# A nanobody against a bacterial universal stress protein

The target is a bacterial universal stress protein, or one domain of it.

Target sequence: MEIKKILFPTDFMEGTVQAIPYAVDLAKKYGARLYIIHVIHEVTRATGLYVPHIAVDELYKSMQAEAEKEITRVYLEELRGFGDVEYKVLTGIPYEEIINFAENNAMNMIVMGTHGRKGLDRLFFGSTAEKVVKGAHCPVLTVRAKEFSE

Starting nanobody, numbered sequentially along the chain: EVQLVESGGGLVEAGGSLRLSCVASGLTDDLGIMAWFRQVPGQEREFVSHIRTSDGRTYYADSVKGRFTISRDNAKNAMYLQMNELKPDDTAVYYCAASLIGFSRNISPNLVDFWGQGTQVTVSS

The two are predicted to dock like this:
């Protein structure tokens, strides 16, 4: 089995952050490149008014810059010493962009969290994860958050 | 903490060559990549090239590929950029940069953890 490209989609939420050790461990074991993506949900229709394209572009640039800074802030300790990482910020519907990225870039595996909420959330399979599992053409490893608030 | 000091900039005629150097000091064992960026006044810093510290793999921006060569001397904690076939469009302040994460391709300035002070490269027509 040749696993060369592993995709880790992130929303930087606690449950997703808890999944990265599995992605890193698998990437090390297979000698694979780890692709970390974050999908910014599109907001252009939310305003409903004549918003200049320049103003919208500046908003997305700011959100992209913040997402790029978050990769280091959130994941540094897990990624330190692992020397084969790519990072990309996408805009769109999360599950669509994840599936499309995996297909267009020939990902061999997706490692993702289901979500990171406590209590009842540990029984809930997030809609993004569910749709990715149903739509992806490569194996999907889902990692349930190991979080107990009591 | 990591400190980066560039040298080797200057004035050169179009078609000429320059070699930039960057010396890193401090806690350099944790660096994942070392990189070169460049900046024209009034514009954002542009990725030029990087070298991954773990295995020496290199990556270049399309605009410099085939003309620039990045290399590293681990013993001296030094990185070099050999710039050949220089064009007036290469005129910029060149920055040494480093990231704690071993990125495989071009990175935005927002992913850089440490910056040098910059060295001016001017290519006359």
């Amino acid at each position: 089995m040749e696993i060369k490209k592993i995709l880790f989609p992130t929303d930087f939420m606690e449950g997703t952050v808890q999944a990265i050790p599995y992605a890193v461990d698998l990437a090390k074991k297979y000698g694979a490149r780890l692709y970390i993506i974050h999908v910014i949900h599109e907001v252009t229709r939310a305003t409903g008014l004549y918003v200049p394209h320049i103003a919208v572009d500046e908003l997305y640039k700011s959100m992209q810059a913040e997402a790029e800074k978050e990769i280091t802030r959130v994941y540094l300790e897990e990624l330190r010493g692992f020397g084969d990482v790519e990072y990309k910020v996408l805009t769109g519907i999360p599950y669509e962009e994840i599936i499309n990225f995996a297909e267009n870039n020939a990902m061999n595996m997706i490692v993702m969290g289901t979500h990171g909420r406590k209590g009842l959330d540990r029984l809930f399979f997030g809609s993004t994860a569910e749709k990715v599992v149903k739509g992806a053409h490569c194996p999907v490893l889902t990692v349930r958050a190991k979080e107990f608030s009591e | 903490e990591v400190q980066l000091v560039e040298s080797g900039g200057g004035l050169v005629e179009a078609g000429g060559s320059l070699r930039l150097s960057c010396v890193a000091s401090g806690l350099t064992d944790d660096l994942g990549i070392m990189a070169w960026f460049r900046q024209v006044p009034g514009q954002e810093r542009e990725f030029v090239s990087h070298i991954r510290t773990s295995d020496g793999r290199t990556y270049y921006a399309d605009s410099v590929k085939g003309r620039f060569t990045i290399s590293r001397d681990n013993a001296k904690n030094a990185m070099y950029l050999q710039m050949n076939e220089l064009k007036p469009d290469d005129t910029a302040v060149y920055y040494c940069a480093a990231s704690l994460i071993g990125f495989s391709r071009n990175i935005s300035p927002n992913l850089v953890d440490f910056w040098g002070q910059g060295t001016q490269v001017t290519v006359s027509s």

All structures and binding outcomes described here were computed rather than measured.

## Step 1: Ser108→Val/Leu111→Phe

The swaps Ser108→Val/Leu111→Phe, both in the nanobody's CDR3 loop, gave a much poorer predicted binder than the starting design, which served as the reference. Ser108 had formed a hydrogen bond with Glu68 on a target helix, and Leu111 had rested against the same residue. Valine has no hydroxyl to offer, and phenylalanine needs different space from leucine. The variant yielded no reliable bound structure, so neither swap could be singled out, and both were dropped.

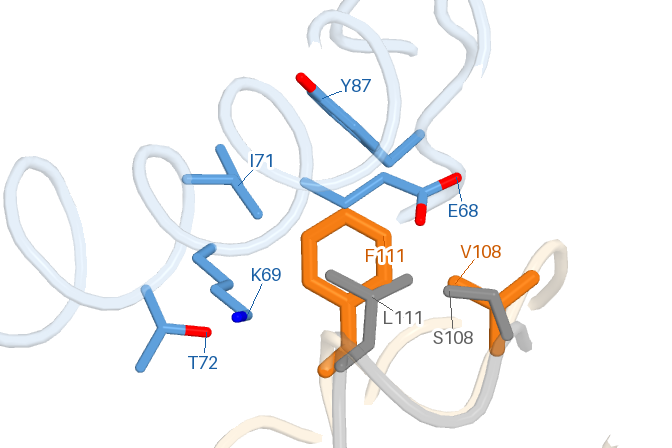
Ser108→Val/Leu111→Phe laid onto the reference pose near target Glu68 and Tyr87, with old side chains in gray, new ones in orange and target residues in blue. These views use one predicted model apiece and draw its polar contacts as dashes; the text goes by what most predictions agree on, which may be fewer bonds.

## Step 2: Ser54→Glu

With Ser54→Glu in CDR2, predicted affinity was essentially unchanged. The serine had only grazed Gly83 in a target loop, and the glutamate brushed Gly81 and Gly83 just as lightly. The added charge found no partner, and the reference kept its serine.

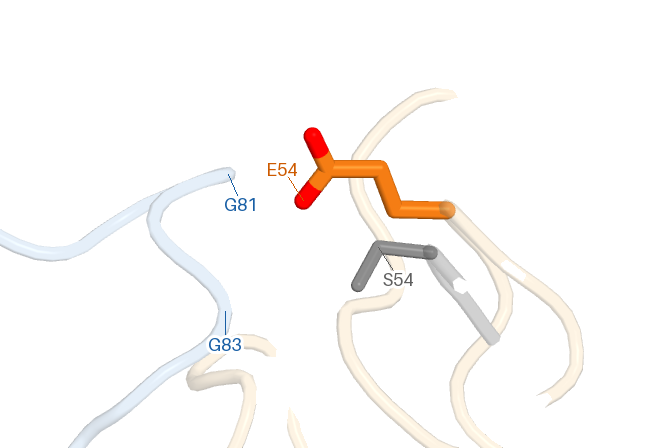
Ser54→Glu beside target Gly81 and Gly83.

## Step 3: Ile101→Gln/Ser104→His

The CDR3 pair Ile101→Gln/Ser104→His was predicted to diminish binding sharply. Ile101 had nestled among the target's helical Thr72, Leu76 and Leu79 and its strand residue Val85, a largely nonpolar site. Ser104 had lain against target Arg33 and made hydrogen bonds to Asp84 and the Val85 backbone.

No convincing complex emerged. Either a polar amide in the greasy site or a bulky ring against the strand could have been responsible, and neither was kept.

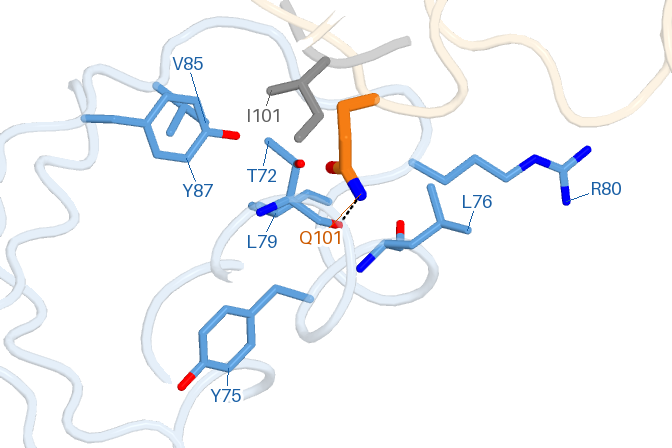
Ile101→Gln among target Thr72, Leu76, Leu79 and Val85.

## Step 4: Leu100→Asn

Predicted affinity decreased steeply with Leu100→Asn in CDR3. The leucine had leaned on target Leu76, and the variant could not be placed on the target with confidence. A short, neutral amide probably offered too little in exchange for that nonpolar contact. The reference stood.

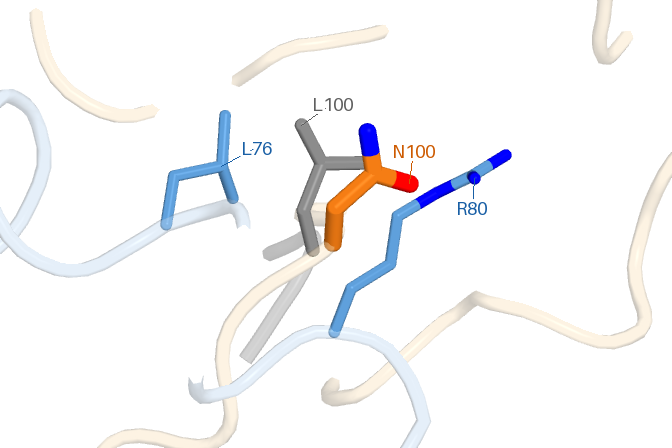
Leu100→Asn near target Leu76 and Arg80.

## Step 5: Asp30→Tyr/Gly102→Ile

Combining Asp30→Tyr in CDR1 with Gly102→Ile in CDR3 produced a far poorer predicted binder. Asp30 had formed a salt bridge with Arg80 in the target loop, while Gly102 had shared a backbone hydrogen bond with target Val85. Tyrosine removed the charge, and a branched isoleucine may have crowded the close approach of the two backbones. With no dependable pose to inspect, the cause remained open, and both swaps were discarded.

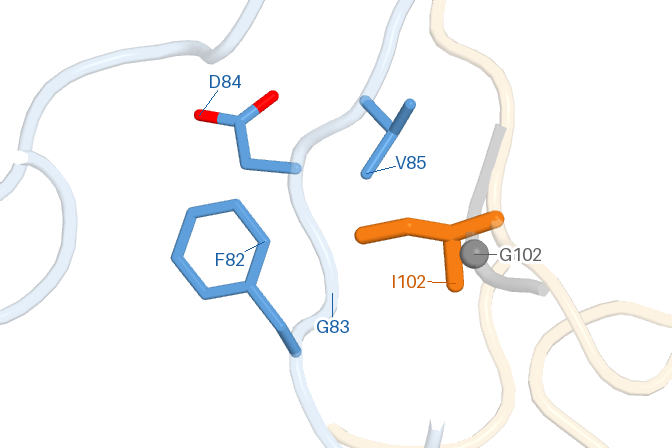
Gly102→Ile laid onto the reference pose alongside target Phe82 to Val85.

## Step 6: Leu111→Phe

On its own, Leu111→Phe was predicted to diminish binding severely. The leucine's contact had been with target Glu68, and the variant gave no trustworthy complex. This swap was therefore enough to upset the starting design without Ser108→Val, although the contacts did not reveal why. It was not adopted.

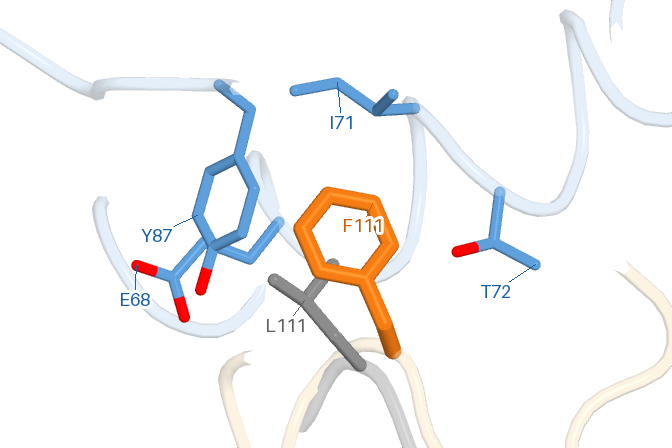
Leu111→Phe near target Glu68, Ile71, Thr72 and Tyr87.

## Step 7: Phe103→Asn

The modelled interface deteriorated badly with Phe103→Asn in CDR3. The phenyl ring had lain against Val85 and Tyr87 on the target strand, and with asparagine no binding mode was well defined. A small polar group was presumably unable to cover this nonpolar surface, so Phe103 stayed.

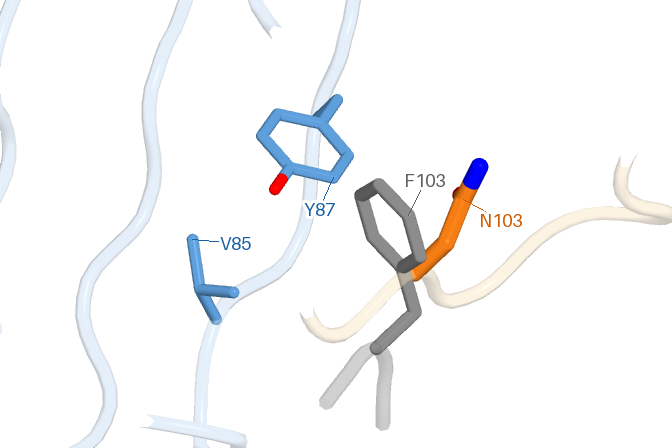
Phe103→Asn facing target Val85 and Tyr87.

## Step 8: Arg52→Leu

Arg52→Leu in CDR2 gave a better predicted binder. The arginine had looked well engaged, lying against target Gly83 and Asp84, with a hydrogen bond to the backbone of the first and a salt bridge to the second. It had also brought its positive charge close to target Arg33.

Leucine merely skimmed Gly83. However, the nanobody's Arg57 took over the salt bridge to Asp84, and its Phe103 gained contact with target Ile71. The swap may thus have relieved repulsion while a neighbour preserved the useful charge pair. This variant became the reference.

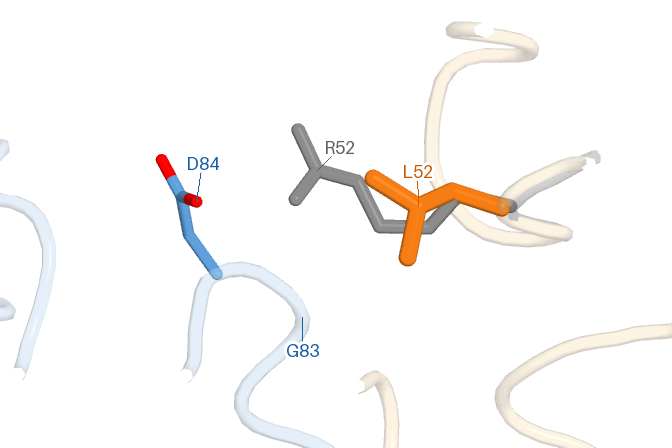
Arg52→Leu beside target Gly83 and Asp84.

## Step 9: Leu111→Phe with Leu52 in place

Applied to the new reference, Leu111→Phe was predicted to boost binding. Here Leu111 had been resting on target Tyr87, and phenylalanine reached both Tyr87 and Glu68. Its broad ring suited a site between an aromatic side chain and the carbon stem of a glutamate.

The contrast with step 6 suggested that Arg52→Leu had subtly changed how CDR3 was seated, making the ring easier to accommodate. Phe111 was carried forward with Leu52.

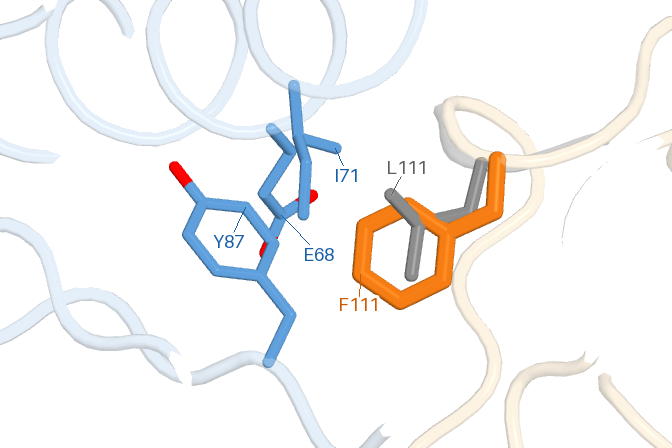
Leu111→Phe with target Glu68, Ile71 and Tyr87.

## Step 10: Arg105→Lys/Phe111→Ser

Predicted affinity decreased greatly with the CDR3 swaps Arg105→Lys/Phe111→Ser. Arg105 had lain along target Glu86, near the like charge of Arg33, and Phe111 had spanned Glu68 and Tyr87. Lysine kept the charge but lacked arginine's flat guanidinium group, while serine gave up the entire ring. No credible pose remained to separate these effects, and the reference was retained.

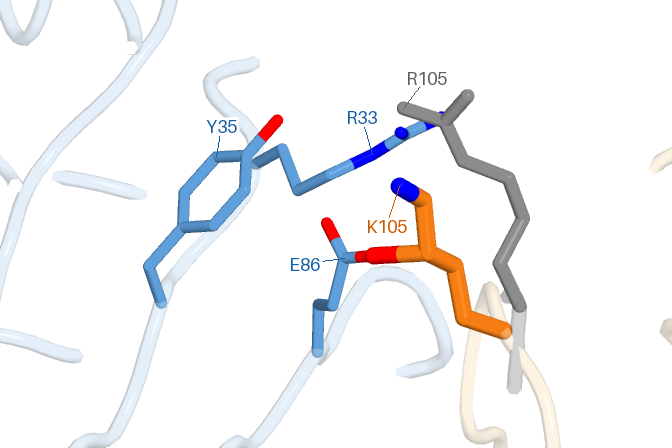
Arg105→Lys near target Arg33, Tyr35 and Glu86.

## Step 11: Leu100→Glu/Asp113→Gln

The modelled interface improved greatly with Leu100→Glu/Asp113→Gln, both in CDR3. Glu100 kept leucine's contact with target Leu76 and added both packing and a salt bridge with Arg80, while the nanobody's Asp30 lost its own bridge to that arginine. Gln113 settled against target Thr72, which the shorter aspartate had hardly reached.

Glutamate seemed to suit the boundary between a nonpolar helix surface and a basic loop, having a carbon stem for one and a charged tip for the other. This step could not divide the credit between the swaps, and both entered the reference.

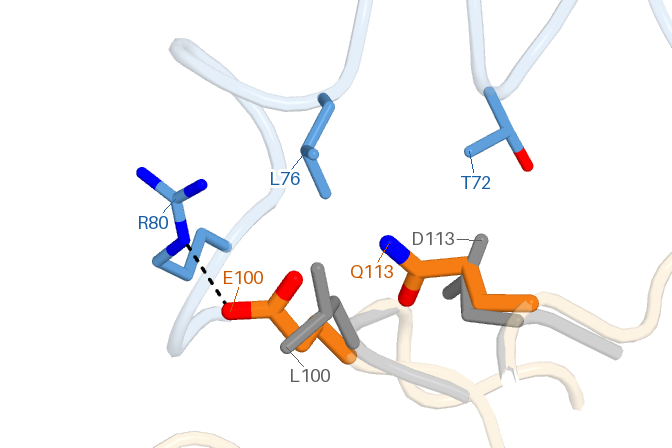
Leu100→Glu/Asp113→Gln with target Thr72, Leu76 and Arg80.

## Step 12: Glu100→Asp

Glu100→Asp left predicted binding about where it was. Aspartate still touched target Leu76 and Arg80 and maintained the salt bridge, suggesting that charge mattered more than exact length. The reference kept Glu100.

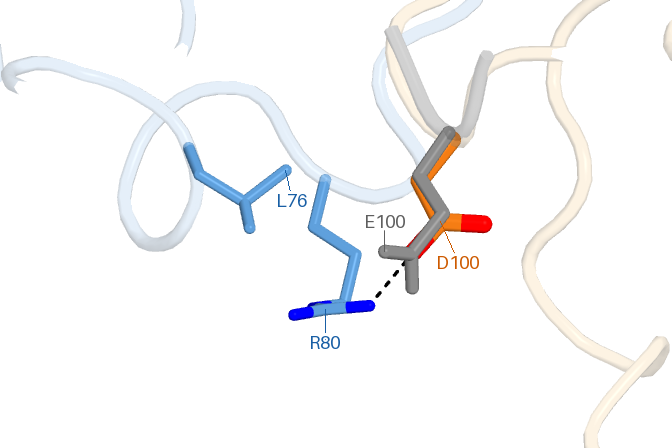
Glu100→Asp between target Leu76 and Arg80.

## Step 13: Asp30→Glu/Gln113→Thr

The Asp30→Glu/Gln113→Thr variant was a much poorer predicted binder. Glu30 added a salt bridge to target Arg80, which Asp30 had only been touching, but Thr113 largely withdrew from target Thr72. Elsewhere, the nanobody's Phe103 lost contact with target Tyr87, and a hydrogen bond to the target's Gly83 backbone passed from Ser54 to Arg57.

The lost packing may have outweighed a second bridge to an arginine that was already paired. Neither swap was isolated, and neither was kept.

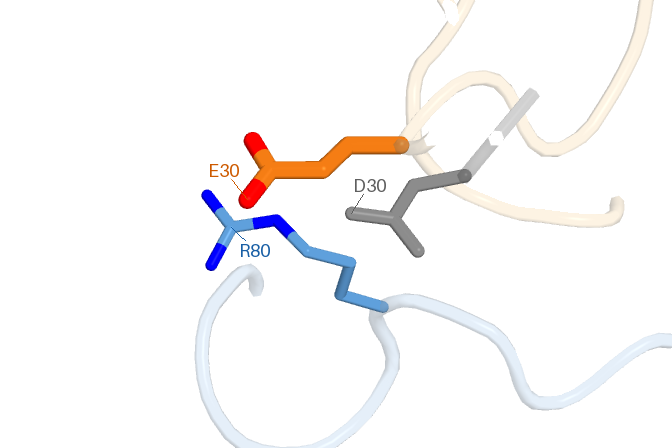
Asp30→Glu beside target Arg80.

## Step 14: Phe103→Leu/Asn106→Tyr

Phe103→Leu/Asn106→Tyr in CDR3 was predicted to diminish binding markedly. Phe103 had reached from Tyr87 on the target strand to Ile71 on the helix, whereas leucine touched only the strand, at Val85 and Tyr87. Asn106 had made glancing contact with target Glu86, and tyrosine found no lasting partner. The hydrogen bond to target Gly83 again moved from Ser54 to Arg57.

Together with step 7, this hinted that position 103 needed a large ring, although Tyr106 may have contributed to the loss. The reference was unchanged.

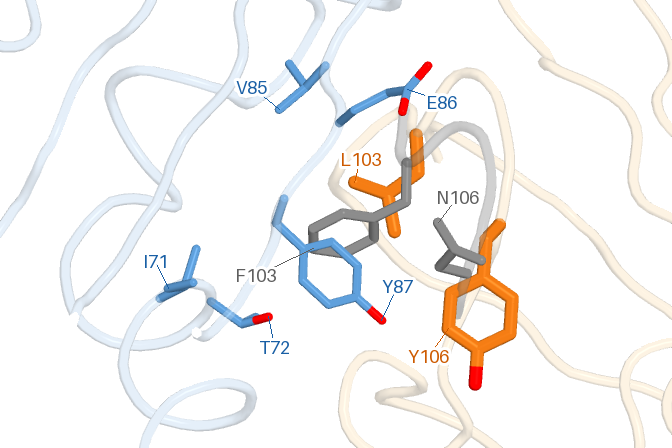
Phe103→Leu/Asn106→Tyr near target Ile71, Val85, Glu86 and Tyr87.

## Step 15: Glu100→Leu/Phe111→Leu

With the double reversion Glu100→Leu/Phe111→Leu, the modelled interface deteriorated. Leu100 touched target Leu76 and Arg80 and gained a backbone hydrogen bond with Gly81, but it could not form a salt bridge. The nanobody's Asp30 resumed that role while losing its packing on Arg80. Leu111 retained target Glu68 but lost Tyr87. Both the missing charge and the missing ring plausibly counted, and Glu100 and Phe111 remained in the reference.

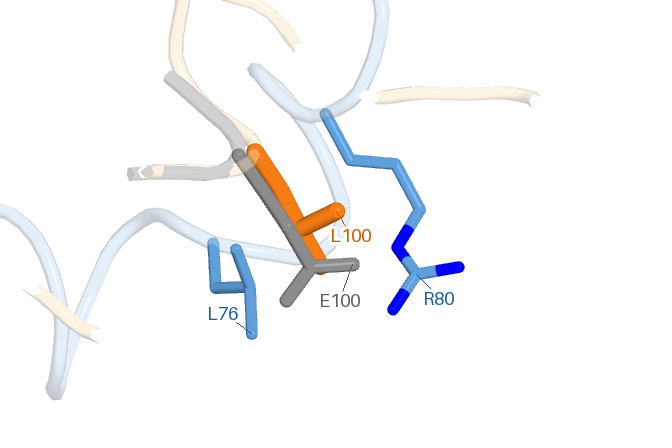
Glu100→Leu near target Leu76 and Arg80.

## Step 16: Asp30→Trp

Asp30→Trp made no appreciable difference to predicted affinity. The aspartate had rested against target Arg80, while tryptophan made no persistent contact with the target. With Glu100 supplying the salt bridge, position 30 appeared dispensable. The swap was not carried forward.

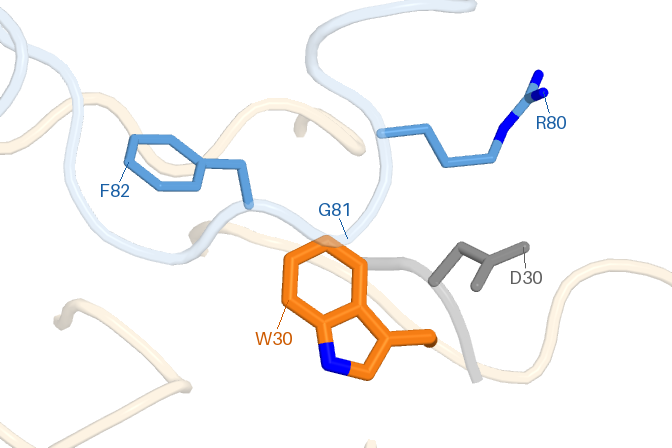
Asp30→Trp near target Arg80, Gly81 and Phe82.

## Step 17: Glu100→Thr

Predicted affinity decreased with Glu100→Thr. Threonine lost the packing on target Leu76 and Arg80 along with the salt bridge, leaving only a new backbone hydrogen bond to Gly81. This single swap supported a real contribution from the side chain at position 100, and the reference kept its glutamate.

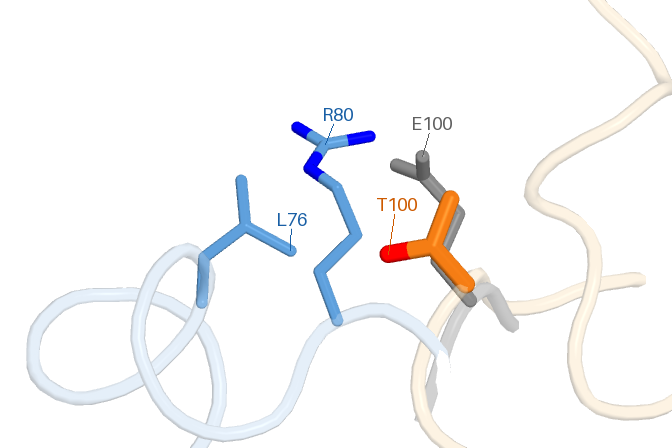
Glu100→Thr near target Leu76 and Arg80.

## The resulting design

The best design was the reference established in step 11, carrying Arg52→Leu/Leu100→Glu/Leu111→Phe/Asp113→Gln. It was a far better predicted binder than the starting nanobody, and its interface was modelled with confidence.

Final sequence: EVQLVESGGGLVEAGGSLRLSCVASGLTDDLGIMAWFRQVPGQEREFVSHILTSDGRTYYADSVKGRFTISRDNAKNAMYLQMNELKPDDTAVYYCAASEIGFSRNISPNFVQFWGQGTQVTVSS

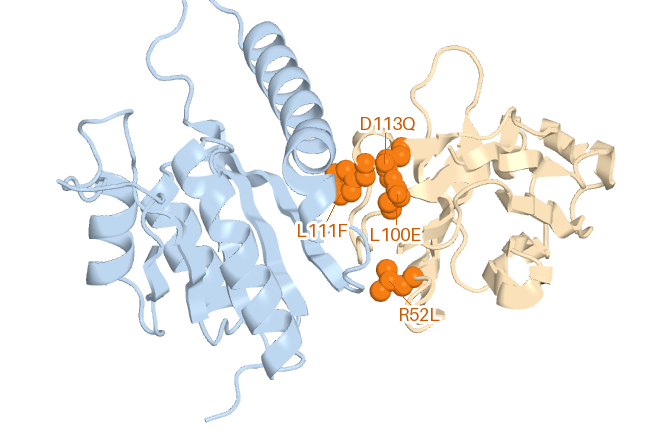
The final complex, with the target in pale blue, the nanobody in pale orange and the side chains that differ from the start as orange spheres.

## What the predictions favored

CDR3 carried most of the modelled interface. At its centre, the predictions favored nonpolar Ile101 among target Thr72, Leu76, Leu79 and Val85, and aromatic Phe103 against Ile71 and Tyr87. The small residues Gly102 and Ser104 hydrogen-bonded to the target's Val85 backbone. Designs that made this core more polar or enlarged its small residues fared badly, though only Phe103→Asn was tested alone.

Around the core, the target's Arg80 was best met by an acid at position 100, either Glu or Asp, that also touched Leu76. The neutral polar residues Asn and Thr were unfavorable there. Phe111 covered target Glu68 and Tyr87, but helped only once Leu52 was present. Gln113 reached target Thr72, while Ser108 and Asn110 hydrogen-bonded to Glu68.

The nanobody's Arg57 and Arg105 paired with target Asp84 and Glu86, yet a further arginine at position 52, also near target Arg33, was better replaced by leucine. Positions 30 and 54 tolerated single swaps without gain. Overall, the predictions favored preserving the nonpolar core and backbone pairing, giving Arg80 one well-placed acidic partner, and avoiding surplus positive charge near Arg33.